Minibinder mutations against a Clostridium perfringens CopG domain protein

The target was the ribbon-helix-helix protein CopG domain-containing protein from Clostridium perfringens.

Target sequence: MSSSEIKIRGLSKDVIAKLDFIAKEKGISRNEFLKENLEKLSVLNEMKKFEADYKLTVDKILKVININTLVLRALCEEFLIDIDSIVKEEF

Starting binder: QDEEKLSKKEKDEAKKIAKKMAEKLFSDNSSSSERTNILKKEFKNYQTKVAILLKLLNRAIKKNKKEAKIYLKILFKERKNFLDIFKIFDIN

Co-folded model of the target and the binder:
């Protein structure tokens, strides 16, 4: 098979007209518009995976930082160190 | 975020949990985005500083409150410096 080609059947004339209109507004052919969007679709799961990984990483990091902060506050309270005097100048 | 007072047992458990979470976060994730990889690296550097400073703090806190306050000030400064990284990533 010397070229890659797919055929999609069953699209309504309304859908085809909408695709033609969008492609015309972008100054490209319907085929070029569809090709670009199918290429984006082919990597969509990887992009969602990267975004989910980032959000999970941020959530885990913030939980650790909150725990670290609670430990520091508890140490200050236990040993009668005024945390406000330590933090005020920096924040 | 308001924080509750912790007992000594709760402090020890929290340190253990934080260490385990940091170690799990440092596992190699070759599929992670560059943004995520940079964040993990910076967090690992931060947690290393925290571990060292907490050791120093624990030794100083009963003997020399002036020294302990210095370590505490550095700990809160490093926390702020790391949190500022989020502002850079979320803005852009």
């Amino acid at each position: 098979m010397s070229s890659s080609e797919i055929k999609i059947r069953g699209l309504s004339k309304d859908v085809i007209a909408k695709l033609d209109f969008i492609a015309k507004e972008k100054g490209i052919s319907r085929n070029e518009f569809l090709k670009e969007n199918l290429e984006k679709l082919s990597v969509l799961n990887e992009m969602k995976k990267f975004e989910a990984d980032y959000k999970l990483t941020v959530d885990k990091i913030l939980k650790v930082i909150n725990i670290n902060t609670l430990v520091l506050r508890a140490l200050c309270e236990e040993f009668l160190i005024d945390i406000d005097s330590i933090v005020k100048e920096e924040f | 975020q308001d924080e509750e007072k912790l007992s000594k047992k709760e402090k020890d458990e929290a340190k253990k949990i934080a260490k385990k979470m940091a170690e799990k976060l440092f596992s190699d994730n070759s599929s992670s985005s560059e943004r995520t990889n940079i964040l993990k690296k910076e967090f690992k550097n931060y947690q290393t500083k925290v571990a060292i400073l907490l050791k120093l703090l624990n030794r100083a806190i009963k003997k020399n409150k002036k020294e302990a306050k210095i370590y505490l000030k550095i700990l809160f400064k490093e926390r702020k410096n790391f949190l500022d990284i989020f502002k850079i990533f979320d803005i852009n």

All structures and outcomes described here were predicted by a model, and none was measured in an experiment.

Mutant 1. With L6→I, K62→I, F76→I and K77→V in the binder, computed binding stayed about level. In helix 3, F76 had rested against the target's L72, I83 and V87, and isoleucine met C76, I83 and I86 instead, trading one set of nonpolar contacts for another. Loop residue 62 lost the target's F79, although the binder's A68 and K69 picked it up. Position 77 gave up a faint touch on the target's E90, and position 6 had no steady partner either way. The starting design remained the current lead.

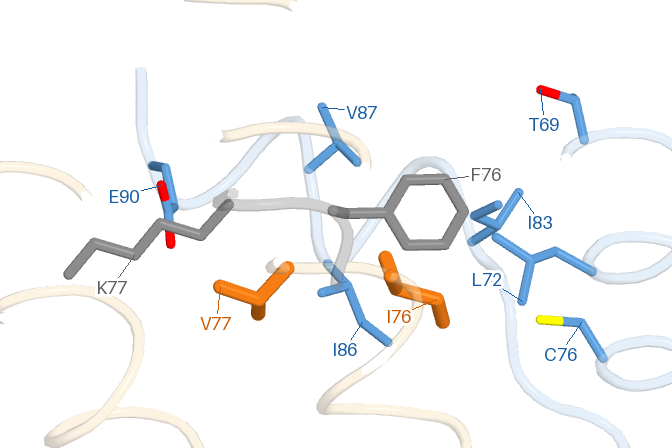
F76→I and K77→V near target residues L72, C76, I83, I86, V87 and E90, with old side chains in gray, new ones in orange and the target's residues in blue. Only one of the repeated predictions is pictured each time, with dashes for its possible hydrogen bonds; the text counts only contacts that most of the models share.

Mutant 2. The combination of L39→F, K65→R, K69→A and K73→M was far less likely to bind, by the model, and was dropped. No reliable complex emerged, so only the old contacts offered clues. L39 in helix 2 had lain against the target's I61, where a ring may have been too bulky. The three lysines of helix 3 had supplied a hydrogen bond to the target's F79 backbone, contacts with I81, I86 and E90, and a salt bridge to E89. Alanine would shorten that reach, and methionine could not form the salt bridge.

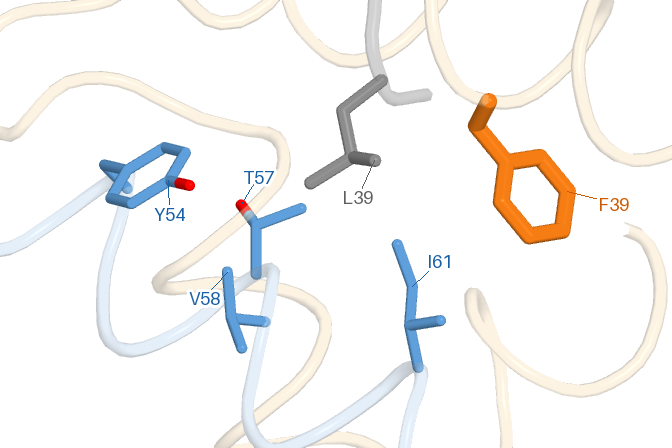
L39→F laid onto the earlier design's pose, near target residues Y54, T57, V58 and I61.

Mutant 3. L6→A, A18→V, K65→P and F76→L sent computed binding down, and the current lead was kept. Leucine at 76 held all of the phenylalanine's target partners and added I86, while positions 6 and 18 made no lasting contact before or after. Proline at 65 lost the bond to the target's F79 backbone and offered nothing in exchange, a plausible but unisolated cause.

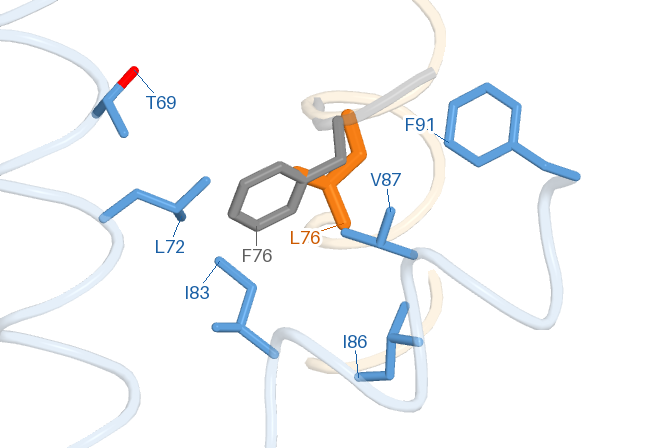
F76→L among target residues L72, I83, I86, V87 and F91.

Mutant 4. Computed binding fell sharply with R35→K, Y46→E, L72→I and F76→D, which were discarded. The model could not place this binder with confidence. Aspartate at 76 would have put a charge against the target's nonpolar L72, I83 and V87, which was probably costly. The other mutations also involved the interface: R35 had paired with the target's E51, Y46 had grazed I65 and N68, and the binder's L72 had touched C76, I81 and I86.

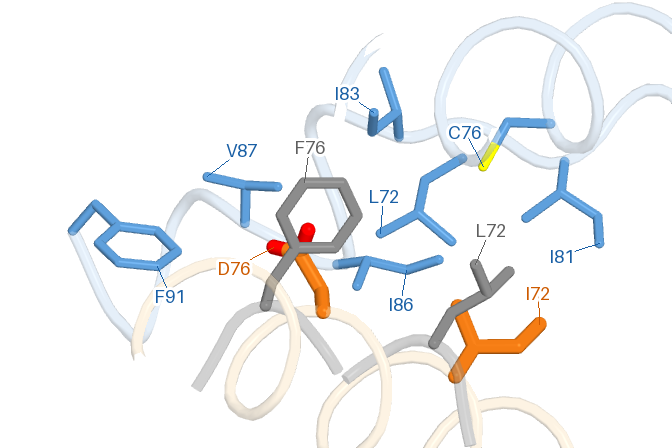
L72→I and F76→D laid onto the earlier design's pose, near target residues L72, C76, I81, I83, I86 and V87.

Mutant 5. L6→I alone left the binder about as likely to bind, by the model, and was not adopted. This loop position had lacked a steady partner, and isoleucine reached the target's A74. One small nonpolar contact from a loop apparently added little.

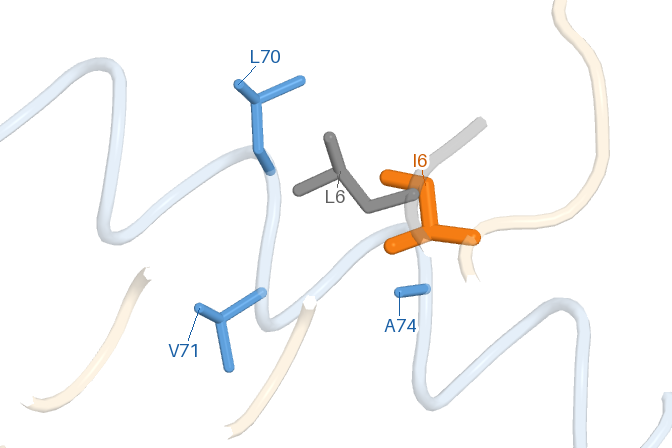
L6→I beside target residues L70, V71 and A74.

Mutant 6. K11→E, Y46→R, Q47→E and R79→G made the binder much less likely to bind, by the model, and none was retained. With no dependable pose, the cause could only be inferred. Glycine removed an arginine that had leaned on the target's I65 and hydrogen-bonded to T69, and it may also have loosened helix 3. In helix 2, charges replaced both Q47, which had bonded to the target's N68, and its neighbor Y46. K11 had made no steady contact.

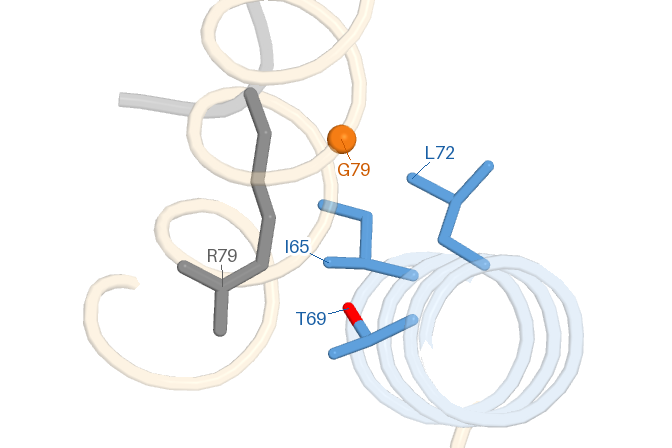
R79→G laid onto the earlier design's pose, near target residues I65, T69 and L72.

Mutant 7. Under L25→G, Y46→Q, I61→Y and F76→W, computed binding went down steeply, so the current lead stood. The placement was again uncertain. The binder's I61 had nestled against the target's L75, F79 and I81, and both tyrosine there and tryptophan at 76 may have overfilled their sites. Glycine at 25 could have weakened helix 1, while Y46 had had little contact to lose.

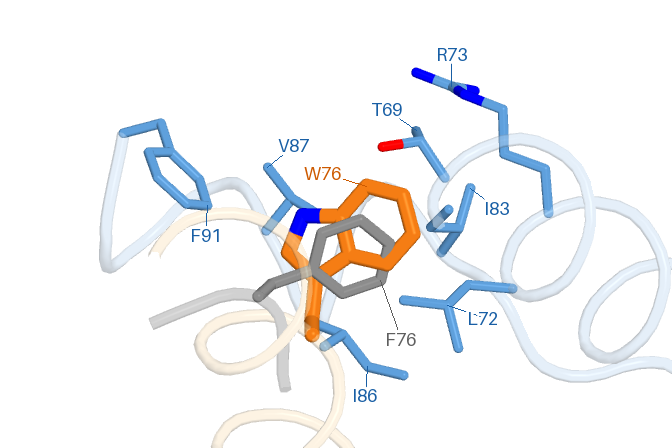
F76→W laid onto the earlier design's pose, near target residues L72, I83, I86, V87 and F91.

Mutant 8. The single mutation D90→A lowered computed binding and was set aside. Aspartate at the end of helix 3 had hydrogen-bonded to the target's Y54, whereas alanine could do so only through its backbone. Elsewhere the binder's R35 lost its salt bridge to the target's E51, and L39 and K62 lost their contacts, while K40 gained a salt bridge to the target's D53. A polar side chain at 90 seemed to help seat this end of the interface.

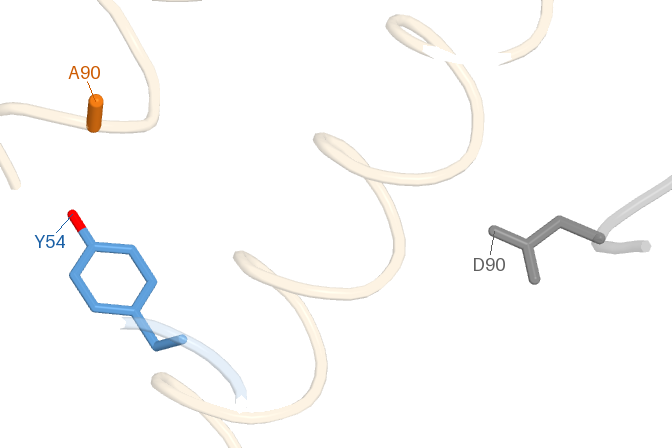
D90→A beside target residue Y54, with the old binder laid onto the new pose.

Mutant 9. K65→L was more likely to bind, by the model, and became the current lead. At the start of helix 3, lysine's hydrogen bond to the target's F79 backbone gave way to leucine resting on the target's I81. Covering that nonpolar side chain was probably worth more than an exposed hydrogen bond. Proline in mutant 3 had provided neither.

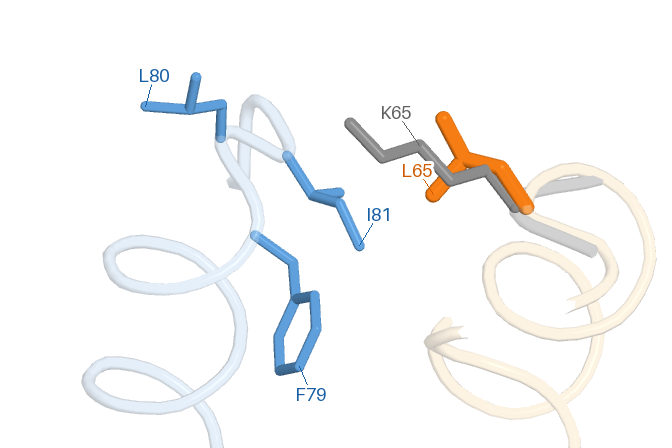
K65→L next to target residues F79, L80 and I81.

Mutant 10. R35→V, F43→M, K73→F and F89→M brought a large drop in computed binding and were not kept. The binder's salt bridges from 35 to the target's E51 and from 73 to E89 both disappeared. Methionine at 43 still met the target's I61 but exchanged V64 and I65 for K60, and position 89 let go of Y54. The pose shifted, pulling the binder's L6 and K11 off the target's A74. The damage was too widespread to assign to one mutation.

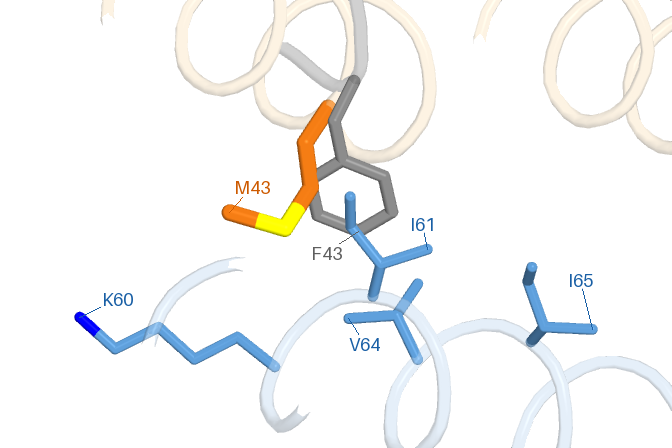
F43→M near target residues K60, I61, V64 and I65.

Mutant 11. Computed binding hardly moved with F89→L, and the current lead was unchanged. Late in helix 3, phenylalanine had lain against the target's Y54, which leucine only brushed. The binder's L39 gained the target's V58, while its L6 lost L70. An aromatic ring at 89 therefore appeared dispensable.

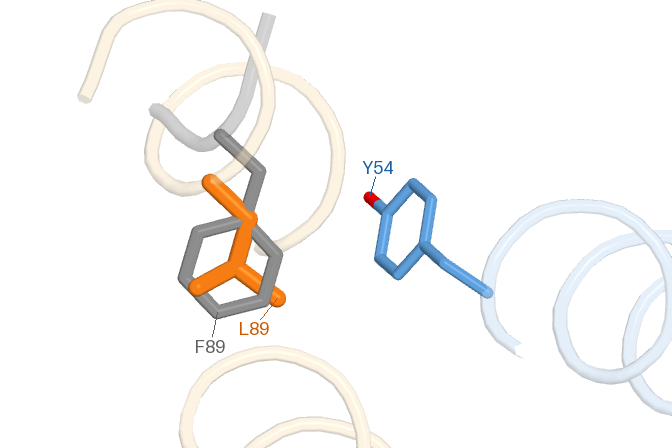
F89→L beside target residue Y54.

Mutant 12. By the model, a binder with S32→T, L39→I, K77→M and R79→Y was far less likely to bind, and it went no further. These looked like mostly mild changes, yet no trustworthy pose resulted. Tyrosine may not have reproduced R79's contacts with the target's I65 and T69. Branching near the backbone could also have disturbed L39's fit against the target's Y54 and I61, or loop residue S32's bond to D53. K77 had been marginal.

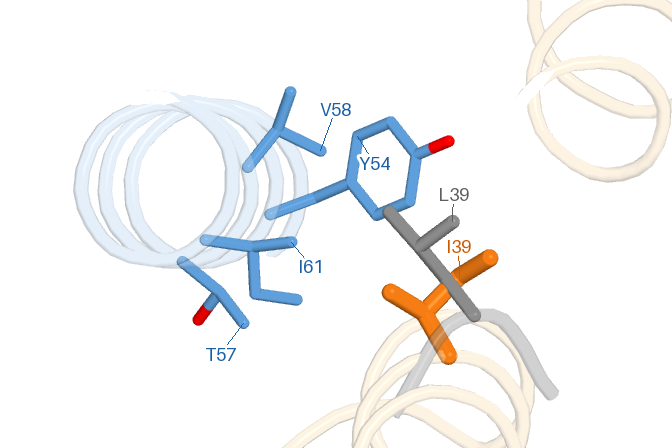
L39→I near target residues Y54, T57, V58 and I61.

Mutant 13. F43→V, L54→Q, K73→P and F86→K drove computed binding far down and were abandoned. The model found no convincing arrangement. Valine was probably too short to span the target's I61, V64 and I65 as F43 had, and proline at 73 likely distorted helix 3. Lysine at 86 would have brought a charge to the target's V58 and L62, and glutamine at 54 a polar group near its L72 and L75.

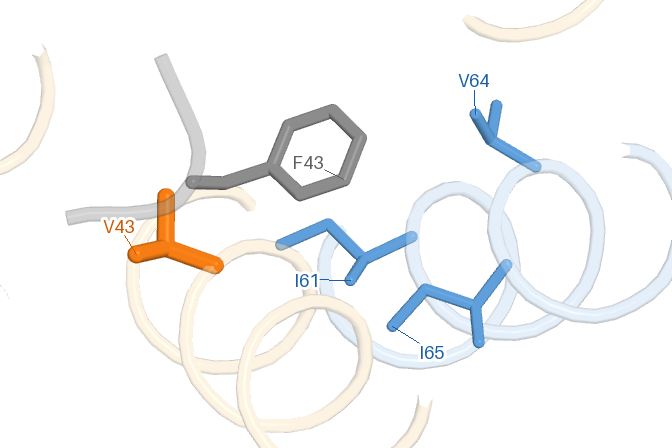
F43→V laid onto the earlier design's pose, near target residues I61, V64 and I65.

Mutant 14. With L54→F, R59→K, L72→I and F86→I, computed binding went up, and all four passed into the current lead. In helix 2, L54 had scarcely reached the target's L72 and L75, whereas phenylalanine settled against both, plus N68 and V71. Isoleucine at 72 kept the target's C76, I81 and I86 and added its L72. Position 86 loosened its hold on the target's V58 and L62, and 59 stayed out of contact. Filling the space at 54 was an appealing explanation, though it was not tested alone.

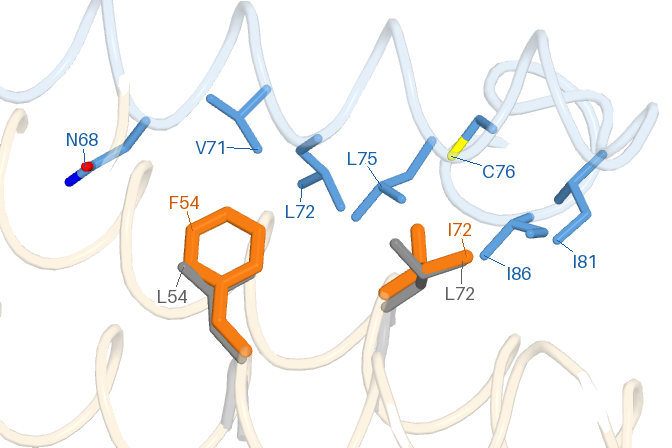
L72→I and L54→F among target residues N68, V71, L72, L75, C76, I81 and I86.

Mutant 15. D28→L left the binder less likely to bind, by the model, and was not carried forward. Neither residue at this loop position touched the target steadily, so direct contacts did not explain the result. The binder's M21 lost the target's V64 and its S32 lost the bond to D53, suggesting that aspartate had helped shape the loop.

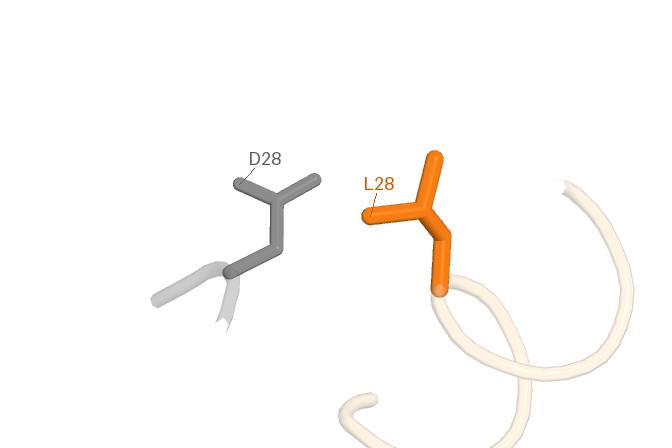
D28→L with the old binder laid onto the new pose and no target residue close enough to be drawn.

Mutant 16. Q47→N made no appreciable difference to computed binding, so glutamine stayed. The shorter amide in helix 2 lost the hydrogen bond to the target's N68 and only skimmed V64 and N68. That bond seemed to contribute little by itself.

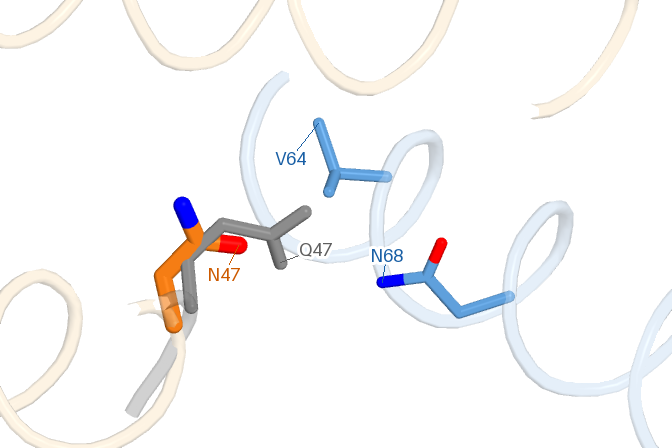
Q47→N near target residues V64 and N68.

Mutant 17. A51→Q, F76→L, F89→L and D90→S raised computed binding, and this mutant became the current lead. Leucine at 76 kept the target's L72, I83 and V87 and added F91. Serine at 90 bonded to the target's Y54 through both side chain and backbone, consistent with the inference from mutant 8, and L89 lay against the same tyrosine. Q51 found no partner, but the binder's L39 gained the target's T57 and V58, and Y46 bonded to N68. F76→L had earlier appeared in a losing set and F89→L had been neutral alone, so no single mutation could be credited.

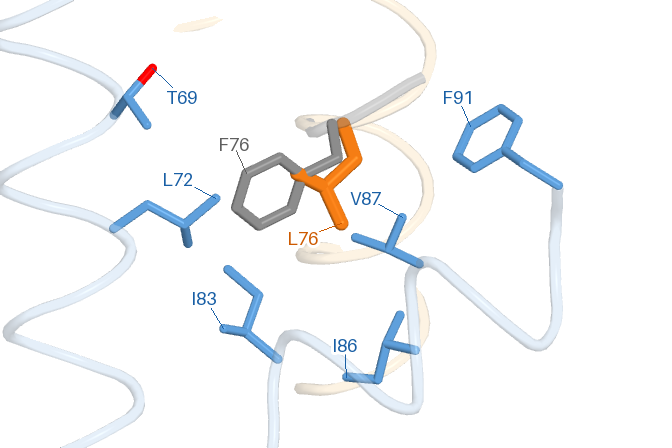
F76→L among target residues L72, I83, I86, V87 and F91.

Mutant 17 was the best design overall, combining the mutations of mutants 9, 14 and 17. It had a confidently predicted interface and was far more likely to bind than the starting design, by the model.

Final binder: QDEEKLSKKEKDEAKKIAKKMAEKLFSDNSSSSERTNILKKEFKNYQTKVQILFKLLNKAIKKNLKEAKIYIKILLKERKNFLDIIKILSIN

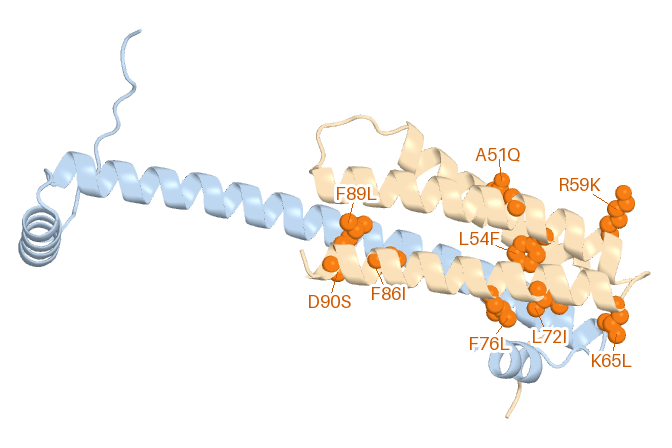
The whole final complex, with the target in pale blue, the binder in pale orange and side chains that differ from the start as orange spheres.

The predictions favored broad nonpolar coverage of the target's helices. Binder L39, F43 and F82 covered the area around the target's I61, F54 met V71 and L72, and I61, L65, I72 and L76 covered the stretch from L72 to F91. The clearest isolated gain came from leucine at binder position 65. Medium-sized nonpolar side chains suited 72 and 76, and 89 did not need a ring.

The favored designs also kept polar partners: binder R35 for the target's E51, R79 for T69, K73 for E89 or E90, and a hydrogen-bonding side chain at 90 for Y54. The predictions argued against alanine at binder position 90 and leucine at 28. More tentatively, since these came only in groups, they disfavored charges at 76 or 86, smaller side chains at 43, bulky rings at 39 or 61, tryptophan at 76, and glycine or proline within the binder's helices.